# Side-chain fit in a nanobody against replication protein A 14 kDa subunit B

The target is replication protein A 14 kDa subunit B from Pentapetalae: MDTSSPAAFVNGALLRRYIGQKVRAVVQVIRSDIGSVTGKSSDDQQIVVKGSPPPSLTTYLEVIGIAESENTIRAEVWTNFGDNFDAQNYNELCKLANGEFRHMFI

The starting binder is a nanobody (VHH): EVQLLESGGGLVQPGGSLRLSCAASGFFFRAHSMSWVRQAPGKGPEWVSGIRALTGATYYARSVEGRFTISRDNSKNTLYLQMNSLRAEDTAVYYCAKSRDALGRPGMEDIDHRGQGTLVTVSS

Structure prediction before any mutation:
């Protein structure tokens, strides 16, 4: 079974493994600029998300897009996740999804 | 293997309350959105309520909003539905359901597993 889905679950530490590939990540929004959002990943890494974000952003934002560098994602889909997010369990999800048990996330 | 085991159903008078539980195993429960779906006798399934993984955001069908409360306990891999102010039209088999997408918004179209169900009968 192929568990390397187009939208791999990543945090900041994992982004470098998926350059050129479709990823999904959650960031805590630090600032929103024209054409980009700068945020903090669940493991406290700065990530720049390129693209046109929704006009209104919540504190936590899920992004599905193409990893362009170890700290940059070009967004395809933006999802507001609200003001609460369990970053610790998200990091565990990333660990499991990218390890020997990744088939359990298909 | 994904397993979802519902419990807590029974016979209750109109206006009464019941709490449903769903024990989950075989997947990373903490990161999956979960739903309750019900099916009244002779009718199609109706999505009742959902809770998004990791954010805790809750969603309710209009027919139950204000009366039902969905919750989860990640340490026990258990999903709950507190049902208050029950009415005869709430009579149904209630199913615990797992979302296909780990972090997906819960809804009928994103369900890939459901349990055996637990019967709730509201009758005077």
């Amino acid at each position: 079974m192929d568990t390397s889905s187009p939208a791999a679950f990543v945090n900041g530490a994992l982004l470098r493994r998926y350059i050129g590939q479709k990823v999904r990540a959650v960031v805590q929004v630090i600032r929103s600029d024209i054409g980009s959002v700068t945020g903090k990943s669940s493991d406290d890494q700065q990530i720049v998300v390129k693209g046109s974000p929704p006009p209104s952003l919540t504190t936590y934002l899920e992004v599905i897009g193409i990893a362009e560098s170890e700290n940059t994602i070009r967004a395809e889909v933006w999802t507001n996740f609200g003001d609460n997010f369990d970053a610790q369990n998200y990091n565990e999800l990333c660990k499991l999804a990218n390890g020997e048990f990744r088939h359990m996330f298909i | 293997e994904v397993q979802l085991l519902e419990s807590g159903g029974g016979l209750v008078q109109p206006g009464g309350s019941l709490r449903l539980s769903c024990a989950a195993s075989g997947f990373f429960f903490r990161a999956h959105s979960m739903s309750w779906v019900r099916q009244a006798p002779g009718k199609g399934p109706e999505w009742v309520s959902g809770i998004r993984a990791l954010t805790g955001a809750t969603y309710y069908a209009r027919s139950v909003e204000g009366r039902f409360t969905i919750s989860r306990d990640n340490s026990k891999n258990t999903l709950y539905l507190q049902m208050n102010s029950l009415r005869a039209e709430d009579t149904a088999v209630y199913y615990c359901a797992k979302s296909r997408d780990a972090l997906g918004r819960p809804g009928m179209e994103d369900i890939d597993h459901r349990g055996q169900g637990t019967l709730v009968t509201v009758s005077s």

Residues are numbered sequentially along each chain, without an antibody numbering scheme.

The site on the target is largely hydrophobic. Helices supply N89, Y90, E92, L93, L96, M104 and F105, strands supply R24 and F81, and loops add F9, N84, F85, D86 and F101. The binder's CDR1 lies against the helical part, CDR2 covers the region from target F81 to Y90, and CDR3 reaches target F9 and its surroundings.

All structures and binding effects here are computed, and none of these binders has been made or tested. Each candidate is built on the current lead and compared with it, beginning with the starting binder.

## 1. G26Y

G26, in the binder's CDR1, only grazes target M104. With tyrosine here, the candidate is expected to be a much weaker binder. It has no reliable bound structure, and so slight an original contact does not explain the loss.

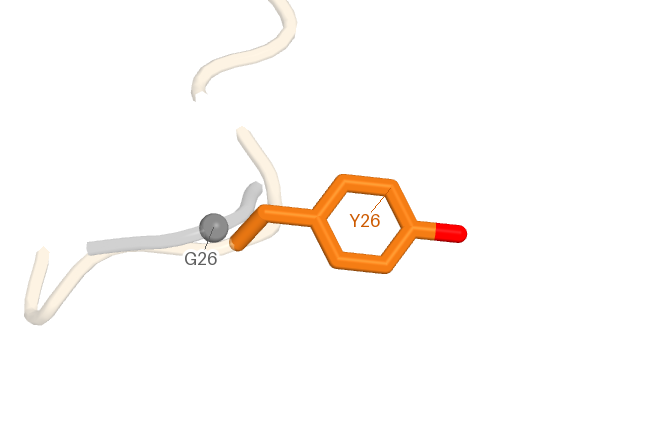
G26Y is overlaid on the earlier pose with the old side chain gray and the new one orange, while target residues, blue in close-ups, are too distant to be drawn. The close-ups each come from a single predicted structure, whose polar contacts are dashed; the discussion ignores those that don't recur across predictions.

## 2. L103W

L103, in CDR3, nestles among target F9, F81, Y90 and L93. Tryptophan is expected to make a much weaker binder, and the complex cannot be modelled with confidence. The double ring is probably too large for the hydrophobic pocket that these residues form.

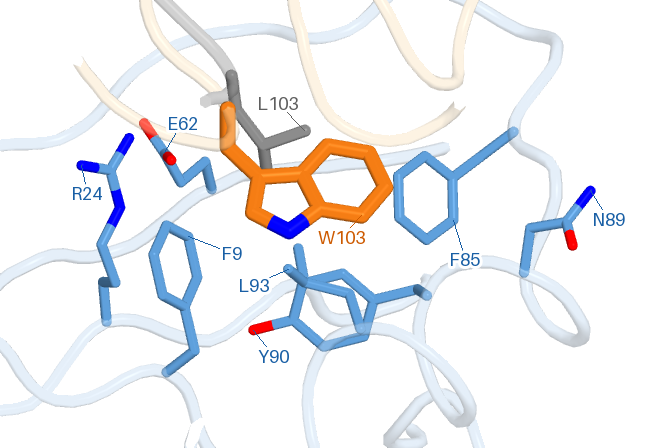
L103W is overlaid on the earlier pose among target residues including F9, Y90 and L93.

## 3. L54I

In CDR2, L54 rests against target F85, D86, N89 and Y90, and its backbone forms a hydrogen bond with that of D86. The isoleucine candidate is expected to be a far weaker binder, with no dependable placement on the target. Isoleucine matches leucine in size but branches closer to the backbone, which may disturb both the packing and the hydrogen bond.

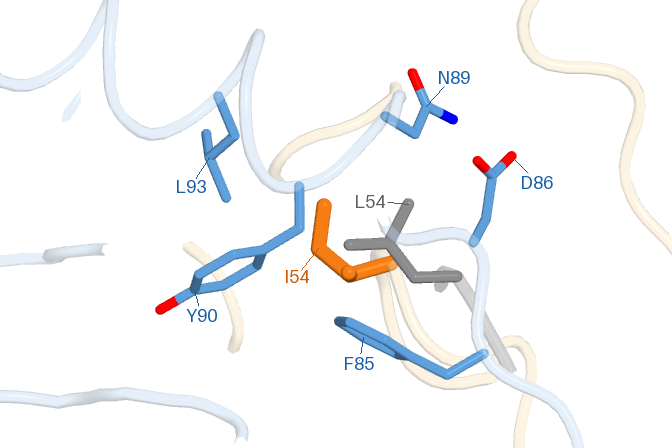
L54I is shown with target F85, D86, N89, Y90 and L93.

## 4. A31S

The methyl group of A31, in CDR1, touches target L93. A much weaker binder is expected with serine, and its bound geometry is uncertain. A likely reason is that the added hydroxyl gives up water to face a leucine side chain that offers no hydrogen bond.

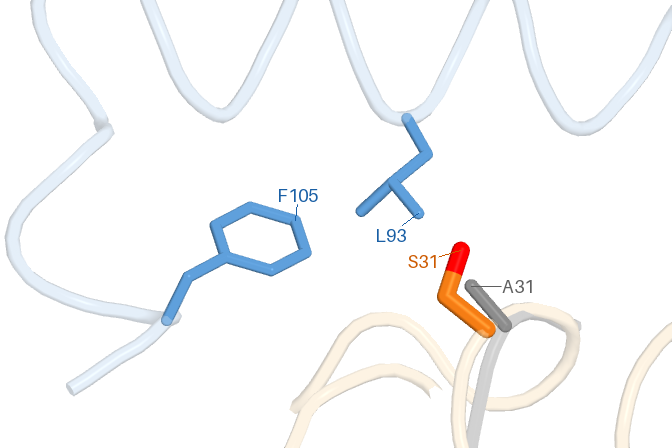
A31S is overlaid on the earlier pose beside target L93 and F105.

## 5. D101W/L103W

Binder D101 forms a salt bridge with target R24, while binder L103 fills the pocket of target F9, F81, Y90 and L93. The double mutant is expected to be a much weaker binder, and no trustworthy complex emerges. L103W alone is already very costly, so this result says little about position 101.

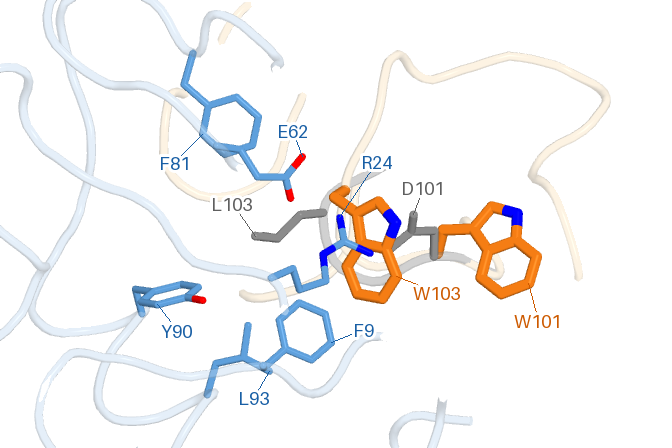
D101W/L103W is overlaid on the earlier pose with target residues including F9, R24, F81 and Y90.

## 6. H32F

H32, in CDR1, lies against target F105. With phenylalanine, the candidate is expected to be a stronger binder, and it becomes the current lead. Binder F32 keeps the same partner, so the gain plausibly comes from chemistry: a nonpolar ring suits the target's phenyl group and is easier to bury than polar histidine.

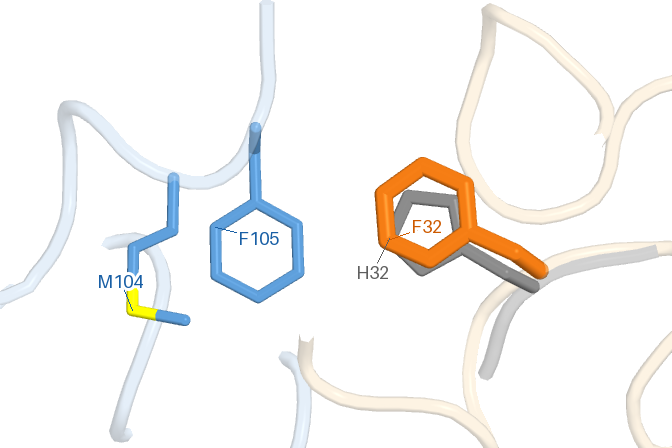
H32F is shown beside target M104 and F105.

## 7. T55Q

In the current lead, T55 of CDR2 contacts target F81 and F85. The expectation for glutamine is a much weaker binder, whose position on the target remains unresolved. A longer, flexible side chain ending in a polar amide may fit poorly where compact threonine meets aromatic rings.

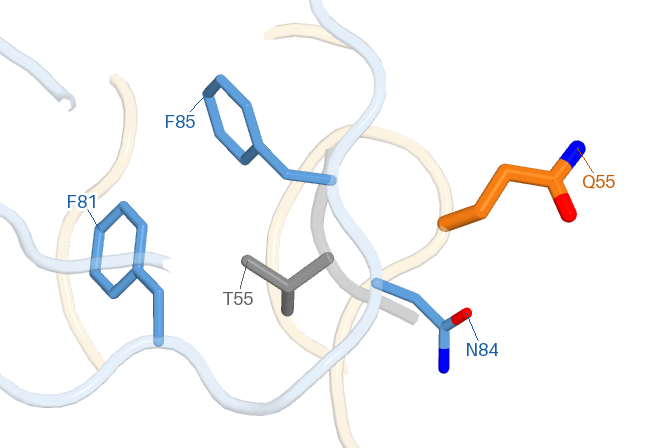
T55Q is overlaid on the earlier pose near target F81, N84 and F85.

## 8. A57T/D101L

Neither A57 in CDR2 nor D101 in CDR3 touches the target consistently in the current lead, where the salt bridge to target R24 does not persist. Together the mutations are expected to give a stronger binder, and both are carried forward.

Binder L101 now reaches target I106, while T57 makes no lasting contact. Trading an unpaired charge for a hydrophobic contact could explain the gain, but neither mutation is tried alone, so neither can take the credit.

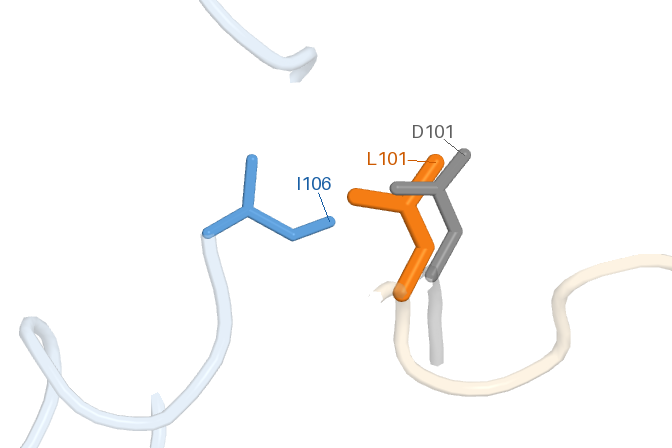
D101L is shown with target I106.

## 9. A102F

A102, in CDR3, sits against target F9, L93 and F105. This candidate is expected to be a much weaker binder than the current lead, and its contacts cannot be assigned reliably. Phenylalanine suits the chemistry of these neighbours, so the likelier problem is a lack of room for the ring.

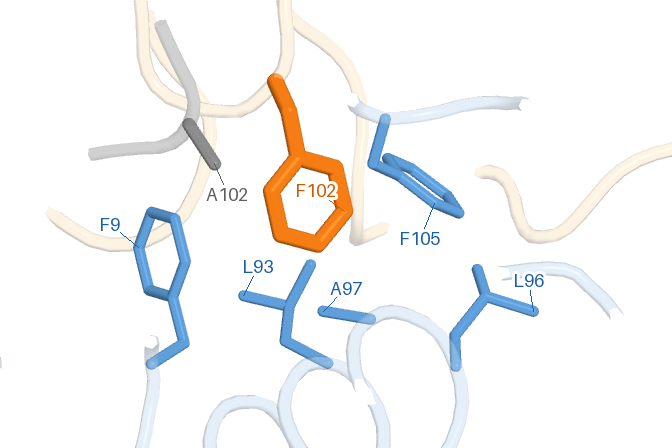
A102F is shown with target F9, L93, L96, A97 and F105.

## 10. R52K/L103Y

R52, in CDR2, leans on target F81, which also lines the pocket for binder L103 along with target F9, Y90 and L93. The pair is expected to produce a far weaker binder, lacking a well-defined bound structure. Tyrosine may crowd the pocket, and lysine lacks the flat guanidinium group that can lie against a ring, but the two effects cannot be separated.

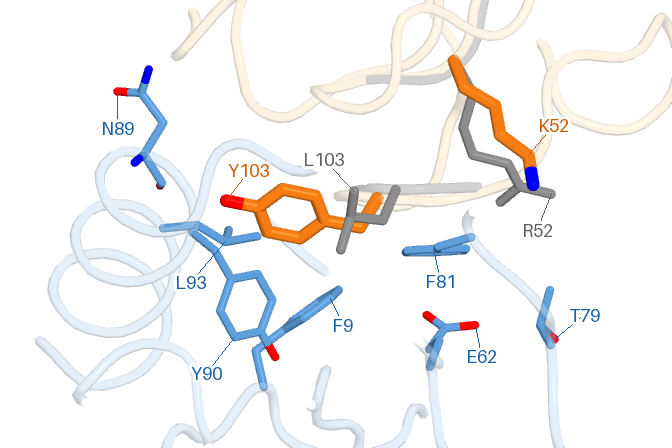
R52K/L103Y is overlaid on the earlier pose with target residues including F9, F81, Y90 and L93.

## 11. R30F

R30, in CDR1, touches target N89, though without the hydrogen bond of the starting complex. Phenylalanine here is expected to make a much stronger binder, and this candidate becomes the current lead.

Binder F30 spreads across target N89, E92, L93 and L96. Nearby, binder F28 gives up target E92 and L93 and gains target F101 and M104. The rings appear to share out the surface, covering more of its hydrophobic area than F28 does alone.

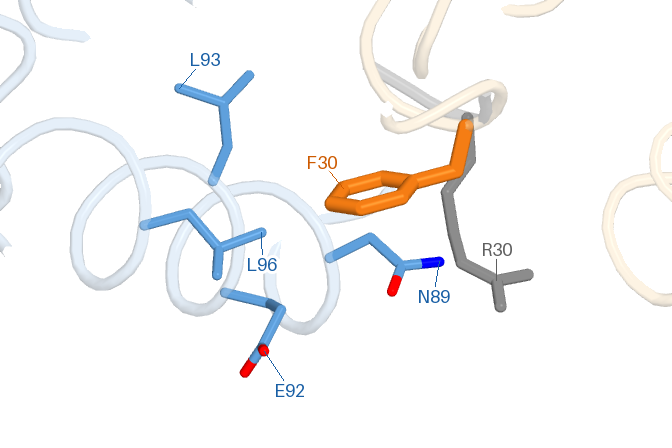
R30F is shown with target N89, E92, L93 and L96.

## 12. L103F

Binder L103 still contacts target F9, F81, Y90 and L93. With phenylalanine in its place, a much weaker binder is expected. The ring keeps target F9, F81 and Y90 and adds V26 and F85, but loses L93. Together with the tryptophan and tyrosine candidates, this suggests a pocket shaped for leucine, where touching more residues does not mean fitting better.

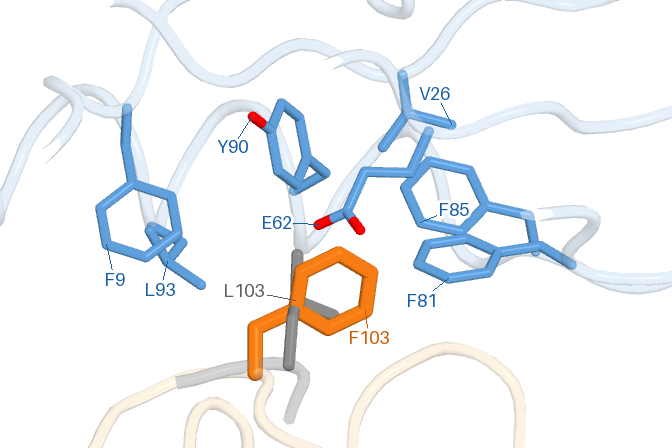
L103F is shown among target residues including F9, V26, F81, F85, Y90 and L93.

## 13. G26D/E109L

Binder G26 brushes target M104, and E109 in CDR3 has no regular partner on the target. The candidate is expected to be about as strong a binder as the current lead, so neither mutation is kept. Binder D26 is just as marginal a contact, and L109 stays unengaged. Unless the two effects cancel, position 26 does not require glycine, and the cost of G26Y may reflect tyrosine's bulk.

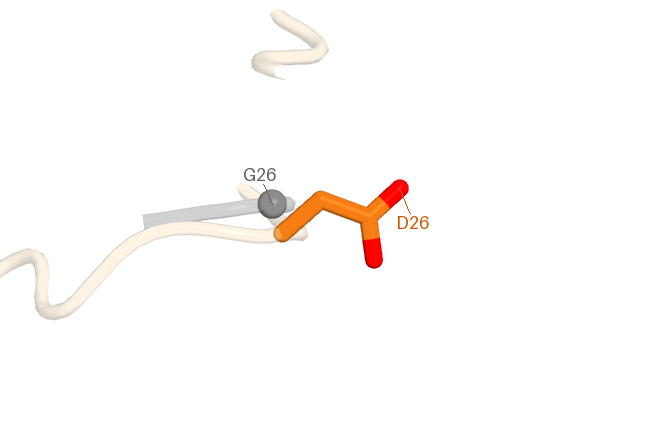
G26D is shown with no target residue near enough to be drawn.

## 14. A102P

In the current lead, binder A102 touches target F9 and F105. Proline leaves the expected binding strength about the same, and alanine stays. P102 has the same partners, which suggests that this position accepts a compact nonpolar residue even though phenylalanine seems too large.

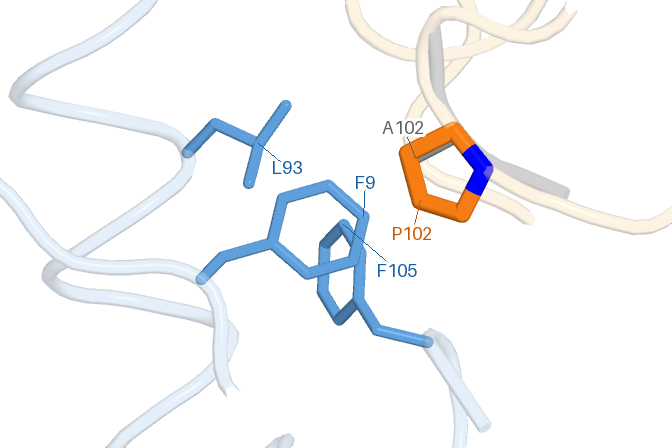
A102P is shown with target F9, L93 and F105.

## 15. L101N

Binder L101 no longer holds a consistent target contact in the current lead. The asparagine candidate is expected to be a comparable binder, and leucine is retained. N101 finds no stable partner either, so the earlier contact with target I106 appears dispensable in this background.

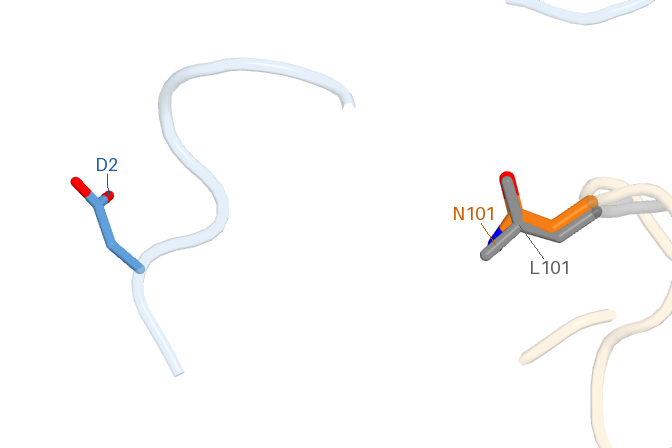
L101N is shown with target D2.

## 16. A31F

Binder A31 contacts target L93, directly beside binder F30. Replacing it with phenylalanine is expected to give a much weaker binder, and the mutation is dropped.

F31 reaches target N89, E92, L93, L96 and F105, and binder A102 regains target L93, but binder F30 loses target E92, L93 and L96. The new ring seems to displace its neighbour from the helix. Given the serine result too, position 31 probably needs to be both small and nonpolar.

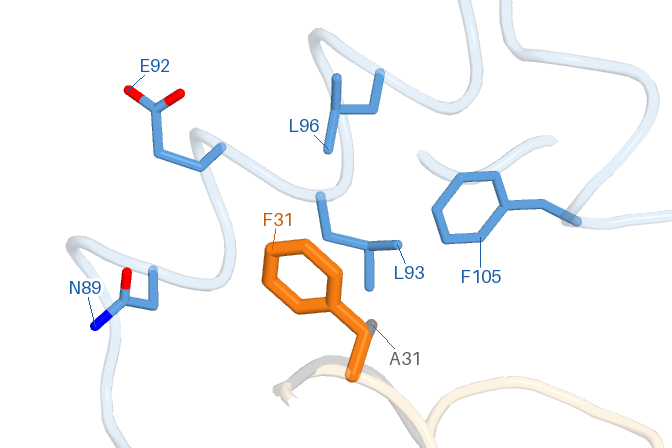
A31F is shown with target N89, E92, L93, L96 and F105.

## What this target wants from a binder

The best design overall is candidate 11, carrying R30F/H32F/A57T/D101L: EVQLLESGGGLVQPGGSLRLSCAASGFFFFAFSMSWVRQAPGKGPEWVSGIRALTGTTYYARSVEGRFTISRDNSKNTLYLQMNSLRAEDTAVYYCAKSRLALGRPGMEDIDHRGQGTLVTVSS

It is expected to be a much stronger binder than the starting nanobody, and its interface is modelled with confidence.

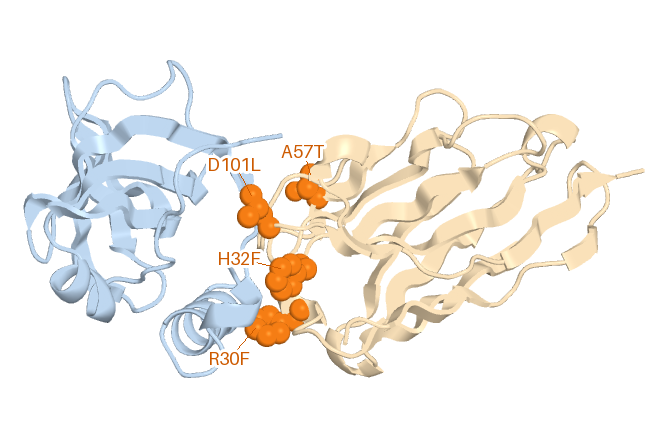
The whole final complex is shown with the target pale blue, the binder pale orange and side chains that differ from the start as orange spheres.

The predictions favour aromatic side chains where CDR1 meets the helical surface. Binder F30 covers target N89, E92, L93 and L96, binder F28 covers target L96, F101, M104 and F105, and binder F32 meets target F105. Among these rings, position 31 does best as alanine.

Elsewhere, they favour a close match of shape. Binder L103 fills the pocket of target F9, F81, Y90 and L93, and binder L54 combines packing with a backbone hydrogen bond to target D86. Binder position 102 suits alanine or proline. Binder T55 and R52 are best left against target F81, although R52 is never varied alone. Binder positions 101 and 109 appear more tolerant.

The predictions argue against aromatic residues at binder positions 26, 31, 102 and 103, and against serine at 31, isoleucine at 54 and glutamine at 55. They favour added hydrophobic surface where there is room for it and where neighbouring side chains stay well packed.